The binder covers a largely hydrophobic surface of a Thoeris anti-defense 2-like domain-containing protein, formed by strands, loops and flanking helices and edged with charged side chains. It is a 91-residue minibinder that makes most of its contacts through its third helix. All structures and outcomes described here are model predictions, and none comes from an experiment.

Target sequence: MPMAKKKQGMSFEMMMQNMEINPRQLYRRSSWKKTRTTYDYVFMMCEEELNEIIPFDKKYKMKPLLCRDQNGVITLGWLPTQEDIFANDWVEQGWDFNSKRKR

Starting binder sequence: SISEEAVAKILSSAGASEQPFSSDGKPIFPVGGKEFKTIEEVKKFVKEEIKKLETSKELSSKNSARSIKLTIQFHENFLEFLDILEKELKQ

Each design makes one substitution in the running best, initially the starting binder, and is compared with it.

The first design changes Asn63 to Leu in the third helix, where the asparagine only grazes target Glu13. The substitution is predicted to be neutral and is not kept. Leucine lies against target Ile85 and Phe86, but nearby contacts rearrange, and binder Ser56 loses its hydrogen bond to target Gln82. Gains and losses may cancel.

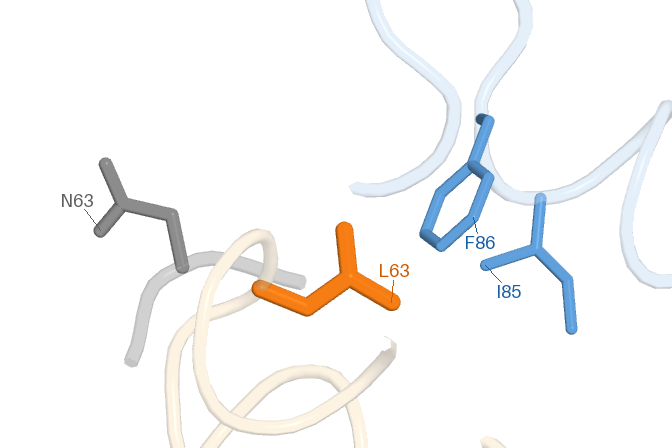
Asn63 to Leu beside target Ile85 and Phe86, with the old side chain in gray, the new one in orange and target residues in blue. Each close-up shows one of several predicted models, with close polar atoms joined by dashes; the text goes by what most predictions agree on, which may be fewer bonds.

Phe74 to Tyr alters a third-helix residue nestled among target Met16, Met44, Pro64, Leu65 and Leu66. Predicted affinity is about the same, and phenylalanine stays. Tyrosine keeps these contacts and adds a hydrogen bond to target Glu20, which may only repay the cost of taking the polar groups out of water.

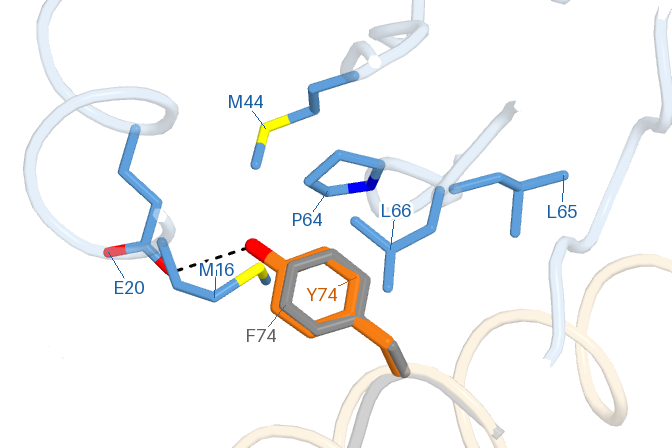
Phe74 to Tyr among target Met16, Glu20, Met44, Pro64, Leu65 and Leu66.

In the second helix, Leu59 to Ile replaces a residue with no persistent target contact. The design is comparable by the score and is set aside. Isoleucine makes no lasting contact either, so the interface probably has little means of distinguishing the two isomers.

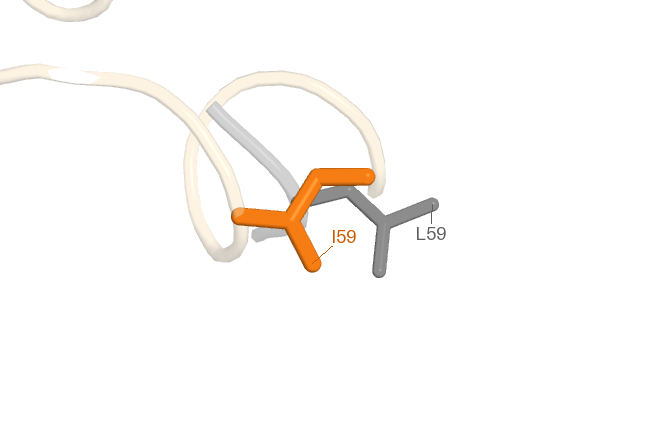
Leu59 to Ile, with no target residue near enough to be drawn.

Ser64 to Val modifies a third-helix residue resting against target Phe86. The change is computed to be neutral and is not adopted. Valine offers the same ring a more hydrophobic partner, but any benefit may be offset as binder Ile68 parts from Phe86 and binder Leu70 from target Glu13.

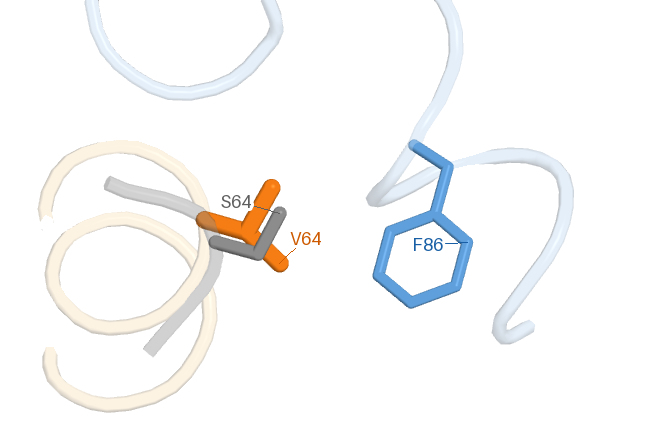
Ser64 to Val next to target Phe86.

Asn63 to Tyr returns to the position that brushes target Glu13. By the model, this design is about as likely to bind as the running best, which stands. Tyrosine contacts target Phe12, Glu13 and Ile85 and hydrogen-bonds to the Ile85 backbone, while binder Ile10 and Ser12 gain contacts with a target strand. As with leucine, however, binder Ser56, Ser64 and Arg66 lose contacts, suggesting that a larger residue here redistributes the interface without improving it.

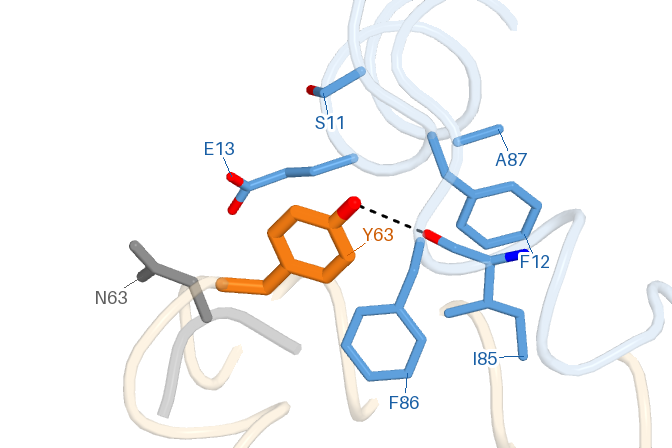
Asn63 to Tyr near target Phe12, Glu13, Ile85 and Phe86.

Phe74 to Ile removes the binder's aromatic ring from the pocket around target Met16, Met44 and Leu66. The substitution is predicted to be tolerated, without gain, and is not retained. Isoleucine keeps Met16 and Leu66 and reaches target Phe12 and Pro80 in place of Met44, Pro64 and Leu65. With some neighboring contacts also shifting, the pocket appears to accept more than one hydrophobic shape.

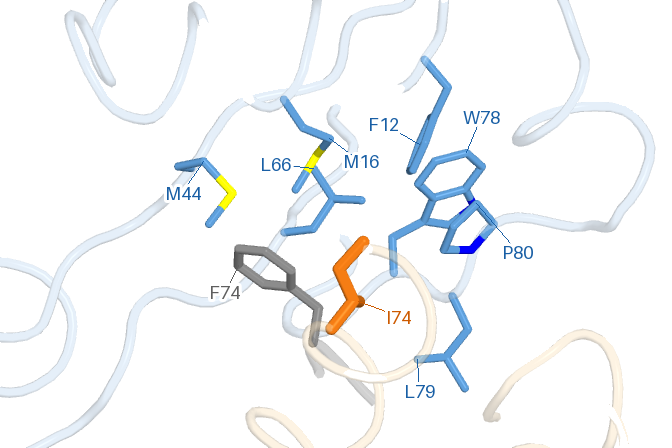
Phe74 to Ile with target Phe12, Met16, Met44, Leu66 and Pro80.

Arg66 to Gln neutralizes a third-helix residue that lies along target Glu13 and forms a salt bridge with it. Predicted affinity hardly moves, and arginine remains. Glutamine still touches Glu13 but cannot form the ion pair, which suggests that this bridge contributes little, perhaps because water competes for both charges.

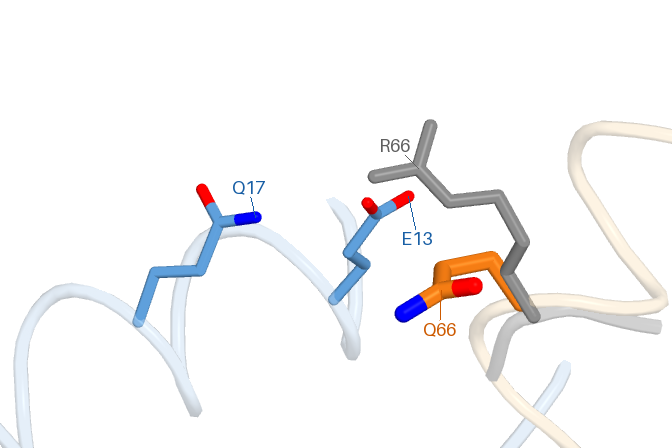
Arg66 to Gln facing target Glu13 and Gln17.

Ala14 to Glu falls in the loop after the binder's first helix, where alanine makes only glancing contact with target Val73. The design is equivalent by the score and is not carried forward. Glutamate merely skims target Gly72, and its charge seems to find no partner.

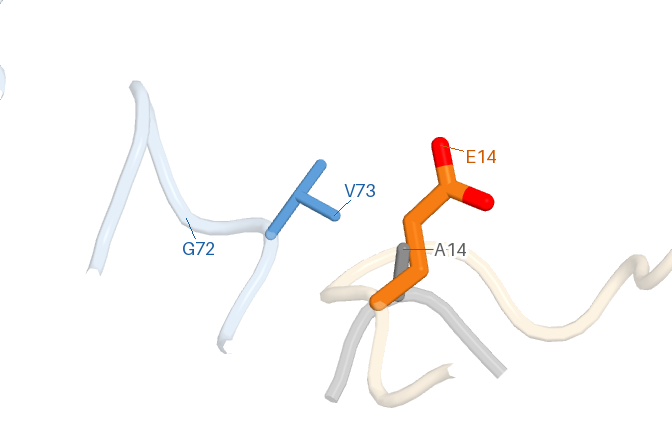
Ala14 to Glu near target Gly72 and Val73.

Near the end of the third helix, Glu88 to Lys reverses the charge of a residue that leans on target Phe56 and Tyr60 and hydrogen-bonds to the latter. The reversal is computed to make little difference, so glutamate stays. Lysine keeps both aromatic contacts and trades the hydrogen bond for a salt bridge with target Asp57, while binder Lys87 no longer sits near the like charge of target Lys58. The aliphatic stem common to both side chains may matter more than the charge.

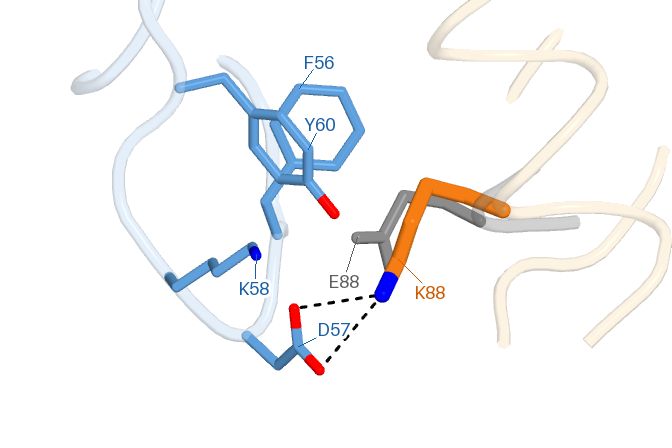
Glu88 to Lys with target Phe56, Asp57, Lys58 and Tyr60.

Ser13 to Gly removes a side chain from the binder loop. The serine contacts the strand residue Ile74 of the target and hydrogen-bonds to its backbone, including through its own main chain. Predicted affinity is higher, and this design becomes the running best. Glycine only brushes target Val73, Ile74 and Thr75, and the main-chain hydrogen bond to Ile74 now comes from binder Ala14. Glycine's conformational freedom may let the loop settle against the strand in a more suitable register.

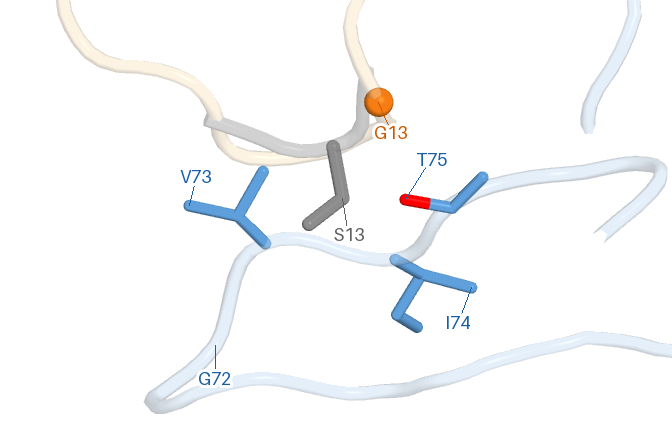
Ser13 to Gly alongside target Gly72, Val73, Ile74 and Thr75.

On this Gly13 background, Phe78 to Pro replaces a ring in the middle of the third helix that contacts target Leu65 and Gly77. The substitution is predicted to be severely damaging and is discarded. The model gives no reliable placement for this binder, so new contacts cannot be assigned. Proline lacks the amide hydrogen needed within a helix and probably distorts the main binding element, although the loss of the ring may also contribute.

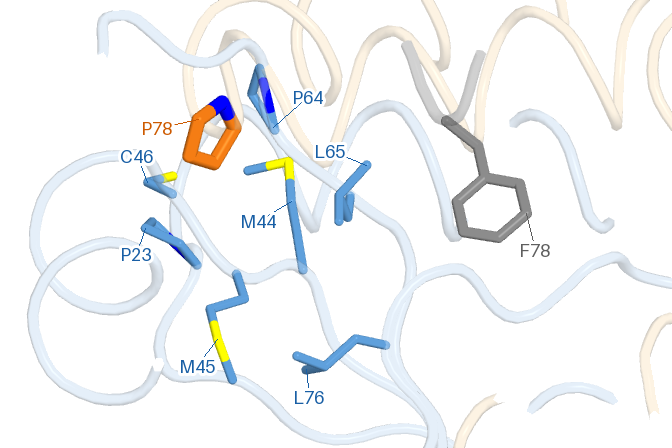
Phe78 to Pro laid onto the earlier design's pose, near target Met44, Pro64, Leu65 and Leu76.

Arg66 to Lys keeps a positive charge on the binder residue that forms a salt bridge with target Glu13. The model finds binding about equally likely, and the running best is unchanged. Lysine touches Glu13 without forming the bridge, reinforcing the inference from glutamine that the pairing is dispensable.

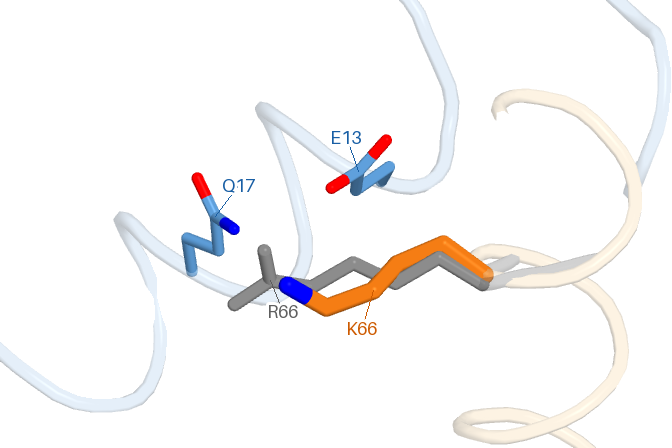
Arg66 to Lys opposite target Glu13 and Gln17.

Ala14 to Ile enlarges the loop residue whose main chain now hydrogen-bonds to target Ile74. The design is superior by the score and becomes the running best, carrying both Gly13 and Ile14. Isoleucine preserves the hydrogen bond and adds contacts with target Ile53 and Leu76, although binder Ile2 loses touch with target Phe56. The gain likely comes from covering a hydrophobic patch that alanine is too short to reach. Glutamate was tried here only with Ser13, so it offers no direct comparison.

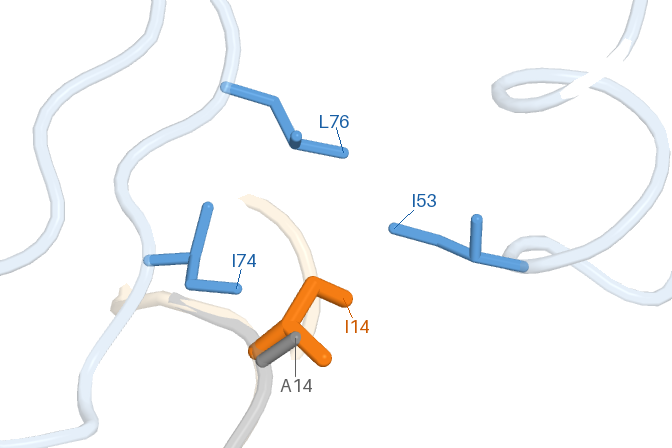
Ala14 to Ile with target Ile53, Ile74 and Leu76.

Leu70 to Phe alters a third-helix residue that, in the running best, rests on target Met16. The substitution is computed to be neither favorable nor unfavorable, and leucine stays. The ring retains Met16 and extends to target Glu13 and Gln17, polar residues that probably offer little reward for added hydrophobic bulk.

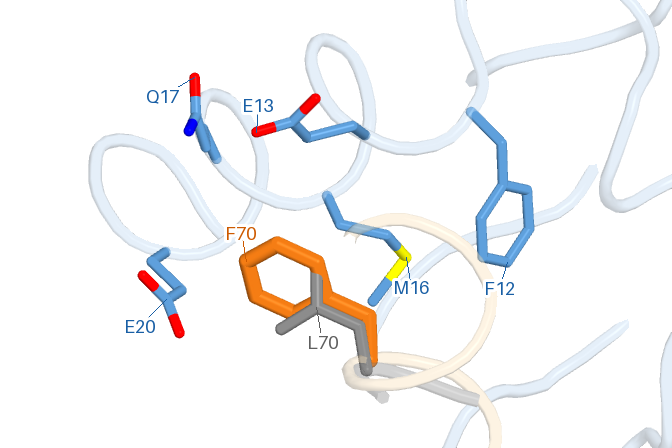
Leu70 to Phe near target Glu13, Met16 and Gln17.

Phe74 to Met puts a flexible chain in place of the binder ring that contacts target Met16, Met44, Pro64, Leu65 and Leu66. Predicted affinity is similar, and the change is not kept. Methionine holds on to Met16, Met44 and Leu66 but not Pro64 or Leu65. Every variant at this position touches Met16 and Leu66, so covering these may be what the pocket chiefly requires.

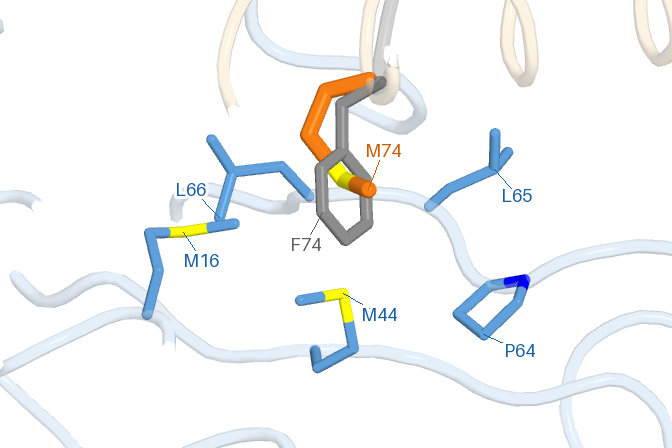
Phe74 to Met among target Met16, Met44, Pro64, Leu65 and Leu66.

Arg66 to Lys is next tested with Ile14 present, the arginine still forming its salt bridge with target Glu13. The design is level with the running best by the score and is set aside. Lysine again makes contact without an ion pair, so this position appears just as permissive after the loop change.

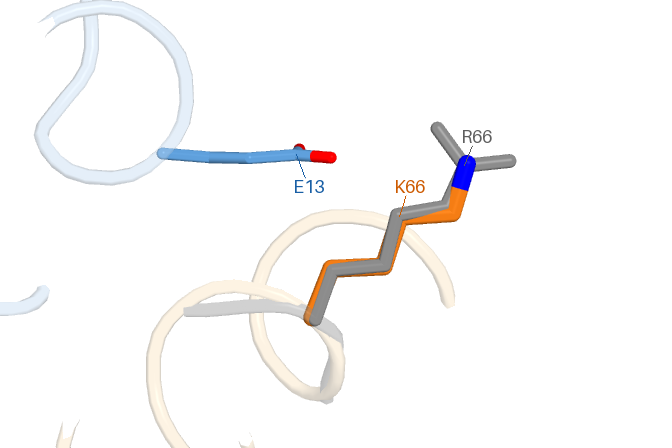
Arg66 to Lys next to target Glu13.

Leu70 to Thr puts a smaller, more polar residue where the binder's leucine meets target Met16. The substitution is predicted to be tolerated but brings no advantage, and leucine remains. Threonine still reaches Met16, while binder Arg66 loses its salt bridge with target Glu13. Together with the phenylalanine result, this suggests that size matters little here.

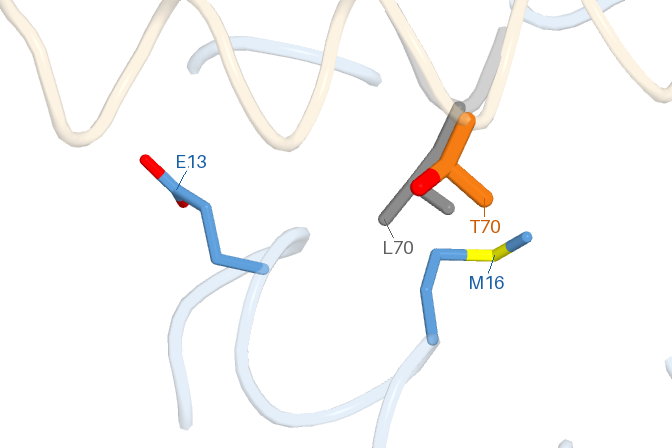
Leu70 to Thr beside target Glu13 and Met16.

The best design overall combines Ser13 to Gly with Ala14 to Ile. It is far superior to the starting binder by the score, and its interface is predicted with confidence.

Final binder sequence: SISEEAVAKILSGIGASEQPFSSDGKPIFPVGGKEFKTIEEVKKFVKEEIKKLETSKELSSKNSARSIKLTIQFHENFLEFLDILEKELKQ

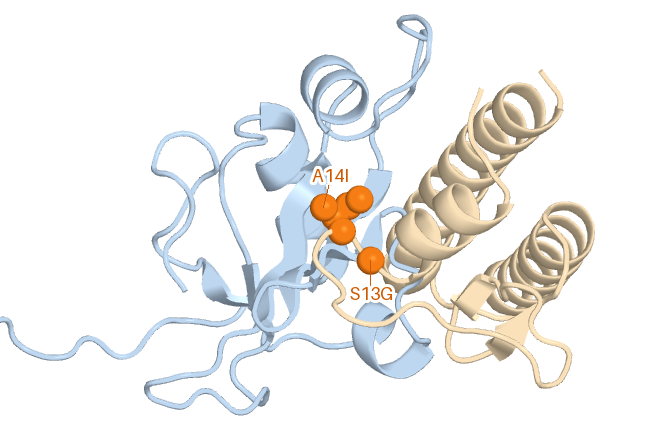
The final complex, with the target in pale blue, the binder in pale orange and the side chains that differ from the start as orange spheres.

For this target, the predictions favor an unbroken helix that lays hydrophobic side chains across the site. Binder Phe74 occupies the pocket at target Met16 and Leu66, where tyrosine, isoleucine and methionine also serve. Phe78 lies over target Gly77, and Phe81, Ile84 and Leu85 cover the patch formed by target Ile54, Phe56, Tyr60, Met62 and Leu65. Binder Ile68, Thr71 and His75 meet target Phe86, Ile85 and Leu79, respectively, while Asn77 hydrogen-bonds to the target Pro64 backbone and Glu80 pairs with target Lys63. Of these, only positions 74 and 78 were varied, so the other roles are inferred from modelled contacts.

The predicted gains come from the binder loop beside the target strand. They favor glycine at position 13, followed by a branched hydrophobic residue at 14 that reaches target Ile53 and Leu76 while its main chain bonds to target Ile74. Added bulk at binder positions 63 and 70 and altered charge at 66 and 88 bring no computed benefit. The clearest thing to avoid, by the model, is proline in place of Phe78, in the middle of the helix that carries the interface.